Target, a bacterial acyltransferase or one domain of it: THGIYYQANGRLSIGKGTYIAPNVGLITENHDVSEPNKRAGAKDVIIGEKCWIGMNSVILPGVTLGDHTVVGAGAIVTKSFLEGYCVIAGNPAKKIKEIEK

Starting design, a 76-residue minibinder: PLPRYRLEIPADVVDAEKVKKLDLLGKKATVSEKNGTTTVVVDNIESLQKAVDILNLIRDKAKFKPGFMRMYQEEQ

Predicted starting complex, target first:
Amino acid sequence: THGIYYQANGRLSIGKGTYIAPNVGLITENHDVSEPNKRAGAKDVIIGEKCWIGMNSVILPGVTLGDHTVVGAGAIVTKSFLEGYCVIAGNPAKKIKEIEK
Amino acid sequence: PLPRYRLEIPADVVDAEKVKKLDLLGKKATVSEKNGTTTVVVDNIESLQKAVDILNLIRDKAKFKPGFMRMYQEEQ
Repeated sequence: THGIYYQANGRLSIGKGTYIAPNVGLITENHDVSEPNKRAGAKDVIIGEKCWIGMNSVILPGVTLGDHTVVGAGAIVTKSFLEGYCVIAGNPAKKIKEIEK
Repeated sequence: PLPRYRLEIPADVVDAEKVKKLDLLGKKATVSEKNGTTTVVVDNIESLQKAVDILNLIRDKAKFKPGFMRMYQEEQ
């Protein structure tokens, strides 16, 4: 079974009730694009409560997702969605729907 | 039975000897040798949150080298 991939060395936080589908990448550090063997510095990934992170999606360093965020399958999440209660999708991921509280 | 989680960390990503000495919130790391590949394993973890807490603890105490590691939800 495919698992969740974590790339160090940022901290990872995943709230209760959140489901993360197979083959999701949680990326907390990238290489420096100008010097590929040099690290760009770690940034945390924070996922709130009762989120659904779709299969084959990637969450990039420093992203925070608020509670009740749904990440569409295959999405590349490049920025934070702090308020939650939304569906985000695509590359780069954008809000496509509000979720009623 | 409730689903369980397993962490698998390649031995070239972390110092296995350091991790084996840690108390990982009541779990212990073991070393798996398979087809010439050495992997540090933390098994039988009760929840996703605990698996994440253990991962952060390993990061804090042993530091990771550049690389990826995997977290699995085990089937019953």

The site lies among the strands and loops near the N-terminus of the target sequence. The binder's second helix lies against target Y6, N9, R11, L12, I14, G15 and I20, while its fourth strand pairs with the backbone of target I4 and Y6. All structures and binding effects described here are computed, not measured. Each round mutates the best design so far, called the parent.

Round 1 tests R59T+M69W. Binder R59 hydrogen-bonds to the backbone of target N9, and M69 pairs with and rests against target Y6. Predicted binding is reduced. W69 keeps both interactions, whereas T59 touches N9 without the hydrogen bond. That loss may matter, but the two mutations cannot be separated.

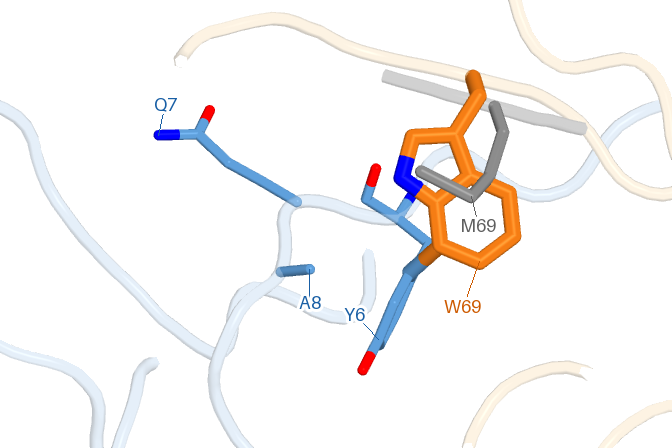
M69W beside target Y6, Q7 and A8, with the old side chain gray, the new one orange and target residues blue. These views use one predicted model apiece and draw its polar contacts as dashes; some don't hold up in repeat predictions, and the text doesn't count them.

Round 2 introduces Q49S+R70K. Binder Q49 hydrogen-bonds to the backbone of target I14 and G15, and R70 lies against target Y5. The pair is computed to be unfavorable. K70 retains the Y5 contact, but S49 only grazes I14, probably being too short for glutamine's hydrogen bonds.

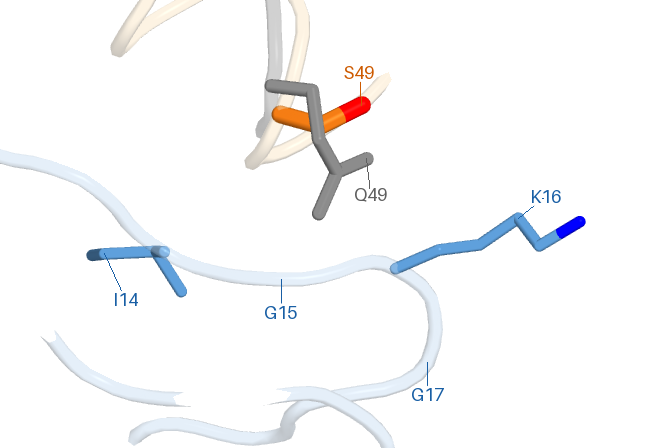
Q49S with target I14, G15, K16 and G17.

In round 3, R59I replaces the arginine that bonds to target N9 and sits near the like-charged target R11. The variant is a poorer predicted binder. I59 contacts target Y6 but cannot donate a side-chain hydrogen bond, suggesting that bonding to this loop outweighs any repulsion from R11.

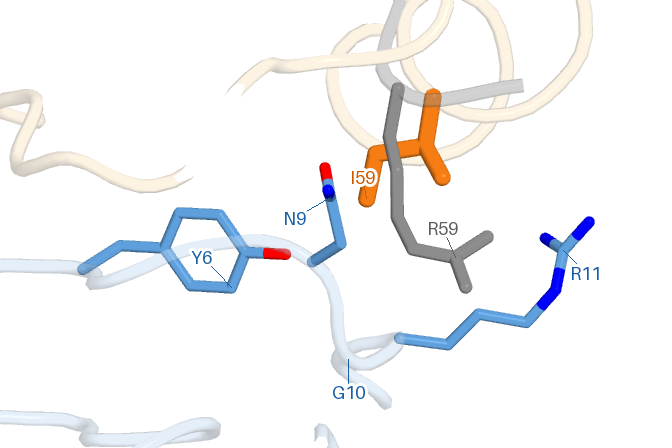
R59I with target Y6, N9, G10 and R11.

Round 4 combines F68A+Q73R. Binder F68 touches target Q7 and I27, while Q73 has no lasting contact. The pair is expected to enhance affinity greatly and becomes the parent. A68 meets target Y5 and Q7, and R73 rests on target Y19. Binder G67 gains hydrogen bonds to target Q7 and A8, and M71 now packs against target I4. Removing the bulky ring may let the strand settle closer while arginine extends the interface, though neither mutation is tested alone.

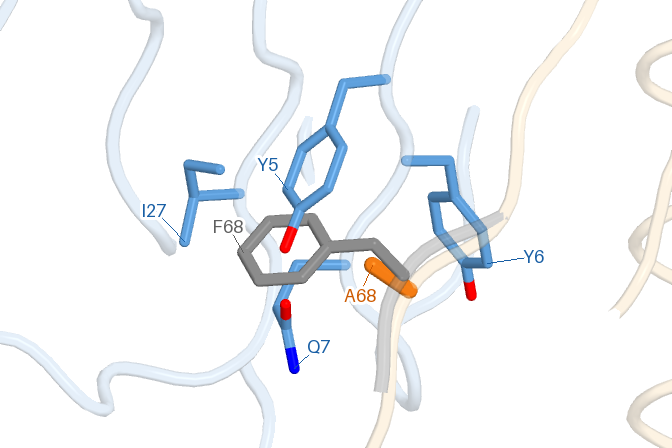
F68A with target Y5, Y6, Q7 and I27.

Round 5 makes Y72K, replacing a ring that covers target H2 and G3. Predicted binding is essentially unchanged, and the parent stays. K72 only brushes target T1, H2 and G3, and binder R73 leaves target Y19. Binder R59 gains contact with target G10, but it is unclear whether this compensates.

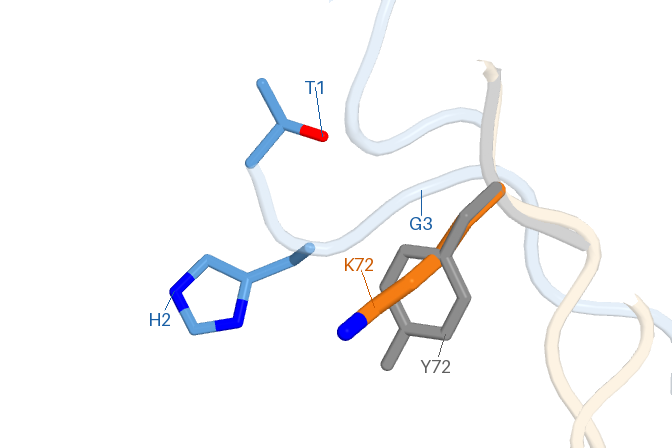
Y72K with target T1, H2 and G3.

Round 6 tests P1S+P66G, at two binder loop positions without persistent target contacts. Predicted binding is improved, and both mutations are carried forward. S1 remains out of contact and G66 just grazes target N9. Nearby, binder G67 gains a hydrogen bond to N9 as F64 loses one, and R59 adds a bond to the backbone of target A8 and trades contacts with F64 to rest on target Y6. Glycine's flexibility may permit this rearrangement, although its effect is not isolated.

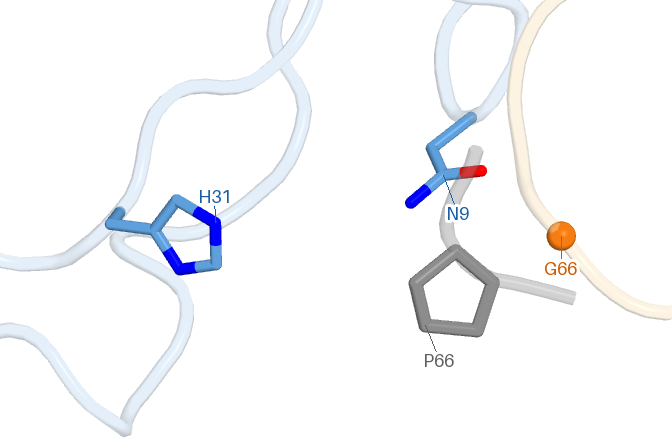
P66G with target N9 and H31.

Round 7 applies Y72K to the new parent, where the tyrosine still covers target H2 and G3. The mutation is computed to be strongly unfavorable. K72 skims target T1 and G3, and binder R59 loses target Y6. The ring's value seems to depend on the rest of the design, and the contacts do not clearly explain the difference from round 5.

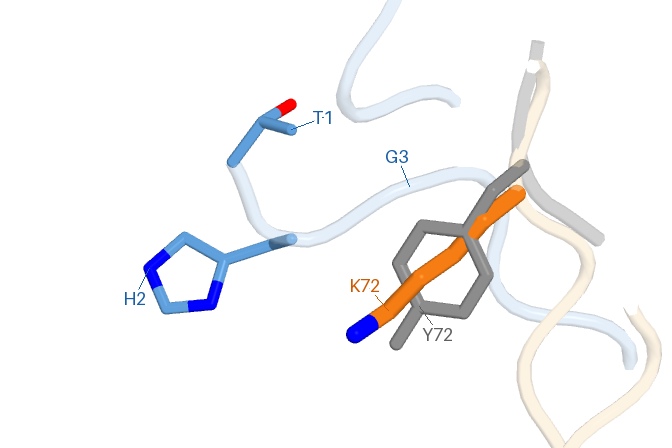
Y72K with target T1, H2 and G3.

In round 8, Y72K+R73E alters the residues lying on target H2, G3 and Y19. The result is a much poorer predicted binder. K72 makes only glancing contact, E73 makes none that lasts, and binder G67 loses its bond to target N9. Since Y72K alone is already costly in this parent, the glutamate's share is unknown.

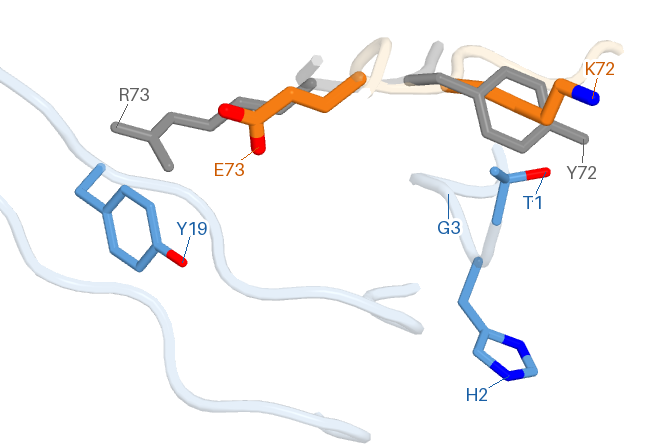
Y72K+R73E with target T1, H2, G3 and Y19.

Round 9 tests A62G+Y72K. Binder A62 has no stable target contact, and Y72 rests on target H2 and G3. Predicted binding is sharply reduced. G62 stays off the target and K72 again barely reaches it, so losing the ring probably suffices to explain the result.

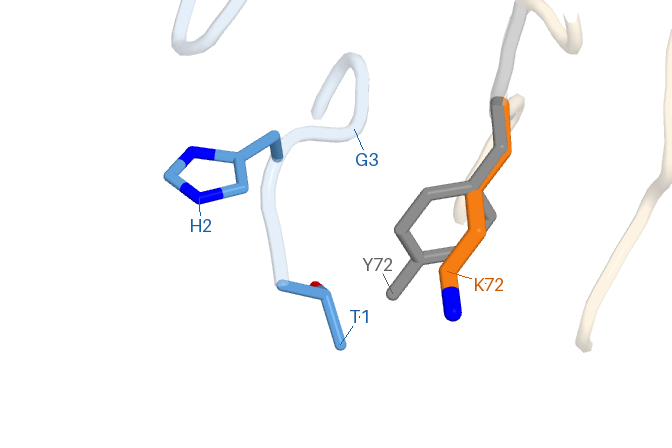
Y72K with target T1, H2 and G3.

Round 10 introduces R59S+F64N. Binder R59 touches target Y6 and bonds to the backbone of A8 and N9, the two target residues that F64 covers. The pair is expected to reduce affinity. S59 scarcely reaches A8, N64 disengages, and binder G67 loses its backbone bond to A8. Both shorter side chains probably loosen the hold on this loop.

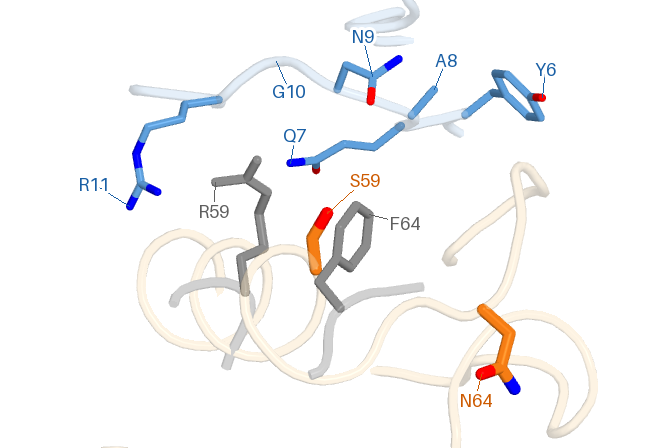
R59S+F64N with target Y6, Q7, A8, N9, G10 and R11.

Round 11 combines Q49N+M69D. Binder Q49 bonds to the backbone of target G15 and touches K16, while M69 lies on target Y6. The combination is computed to be highly unfavorable. No reliable bound arrangement emerges, so new contacts cannot be assigned. Asparagine may fall short of G15, and aspartate may be poorly suited to an aromatic neighbor.

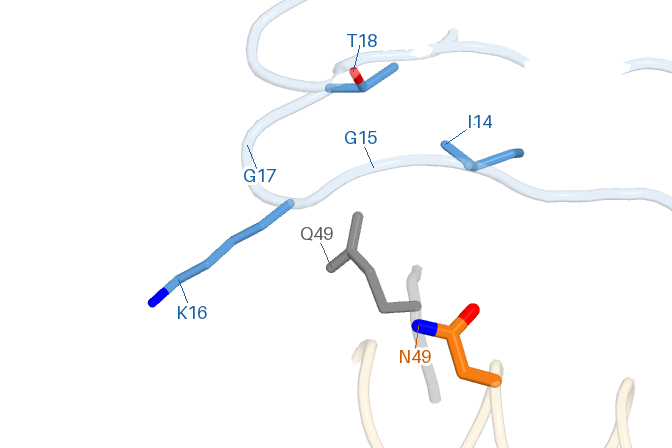
Q49N, laid onto the parent's pose, with target I14, G15, K16, G17 and T18.

In round 12, Q49G+M71I changes the glutamine bonded to target G15 and the methionine that pairs with and packs against target I4. Predicted binding is greatly reduced. I71 preserves both interactions, while G49 makes no lasting contact. The missing glutamine is the likelier cause, consistent with rounds 2 and 11, though it is never changed alone.

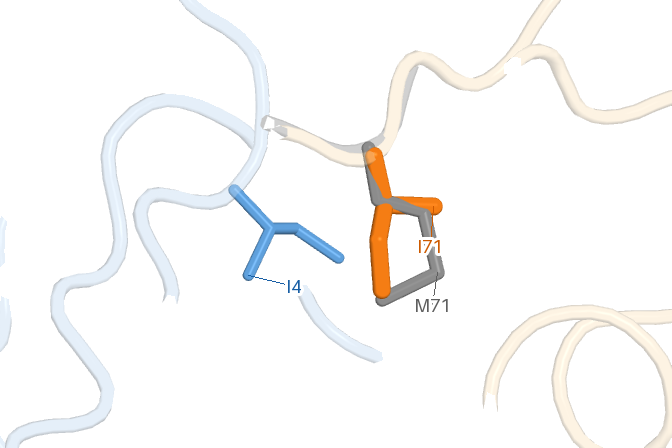
M71I with target I4.

Round 13 makes R70D, where the arginine lies along target Y5. This is expected to reduce affinity markedly. D70 only brushes target I4 and Y5, while binder Y72 loses target H2 and G67 its bond to target N9. A long, cationic side chain probably suits the tyrosine ring far better than a short acid does.

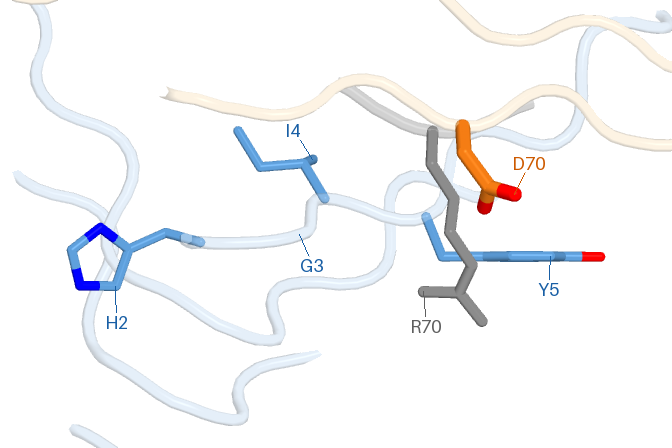
R70D with target H2, G3, I4 and Y5.

Round 14 tests V52G+D60N. Binder V52 sits against target L12 and I14, and D60 forms a salt bridge with target R11. The variant is a far poorer predicted binder. G52 hardly meets L12, N60 loses the salt bridge, and binder Q49 loses its bond to target G15. Lost nonpolar packing, lost charge pairing and glycine's low helix propensity could all contribute.

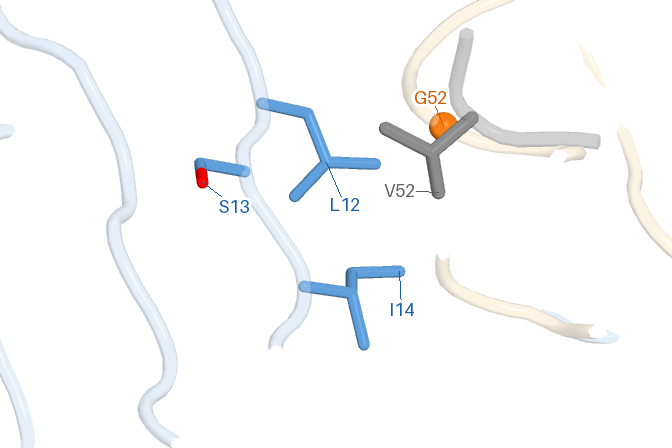
V52G with target L12, S13 and I14.

In round 15, L55I replaces a leucine that contacts target Y6. The mutation is computed to be favorable and joins the parent. I55 still contacts Y6, while binder R59 leaves that ring and N56 loses its hydrogen bond to target L12. Isoleucine may fit the ring better, but the contacts do not explain the gain.

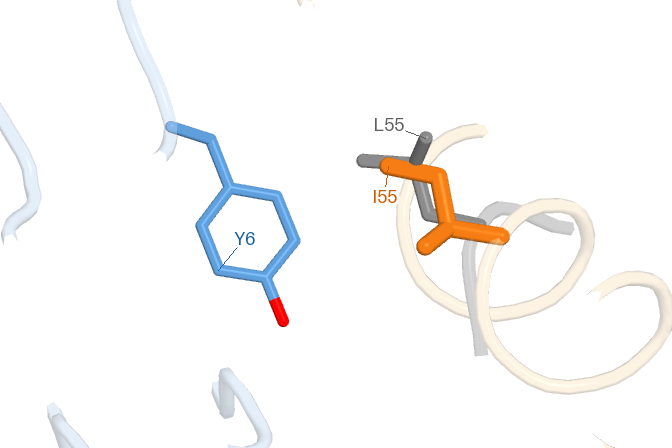
L55I with target Y6.

Round 16 introduces L48D+R73N. Binder L48 rests on target I14 and I20, and R73 on target Y19. Predicted binding is much reduced. D48 bonds to the backbone of I20 but gives up the nonpolar packing, N73 disengages, and binder Q49 loses its bond to target G15. The new hydrogen bond probably cannot offset these losses and the cost of placing a charge beside two isoleucines.

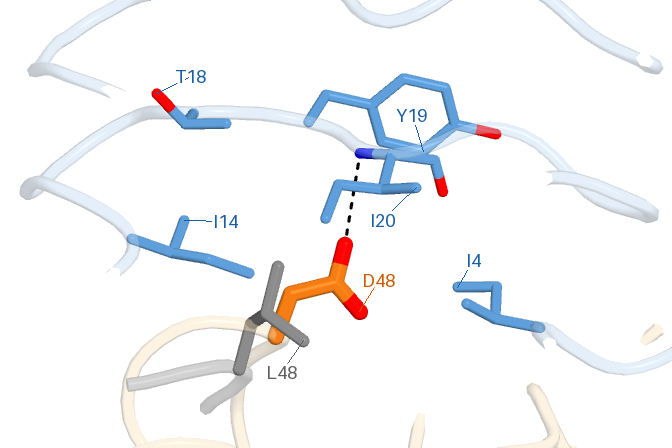
L48D with target I4, I14, T18, Y19 and I20.

The best design carries P1S+L55I+P66G+F68A+Q73R. It is a far better predicted binder than the start, with a confidently modelled interface.

Final design: SLPRYRLEIPADVVDAEKVKKLDLLGKKATVSEKNGTTTVVVDNIESLQKAVDIINLIRDKAKFKGGAMRMYREEQ

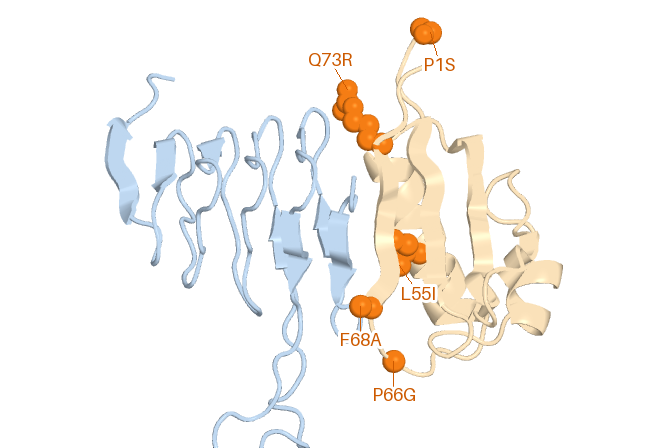
The final complex, with the target pale blue, the binder pale orange and side chains that differ from the start as orange spheres.

For this target, the predictions favor a binder strand that pairs with target I4 and Y6 through positions 71 and 69. Its preferred side chains are alanine at 68, arginine at 70 against target Y5, tyrosine at 72 over target H2 and G3, and arginine at 73 on target Y19. Glycine at 66 and a backbone bonded to target A8 and N9 at 67 accompany the better designs, with F64 covering the same target loop.

On the helix, the predictions favor nonpolar residues at 48 and 52 against target L12, I14 and I20, and isoleucine at 55 against target Y6. Long hydrogen-bond donors are preferred at Q49 and R59, where they reach the target backbone, and D60 supplies a partner for target R11. Shortening those donors, placing acids at 48, 69 or 70, and removing the ring at 72 from the best designs are all disfavored. Apart from those at 55, 59, 70 and 72, these preferences rest on paired mutations or modelled contacts and are less certain.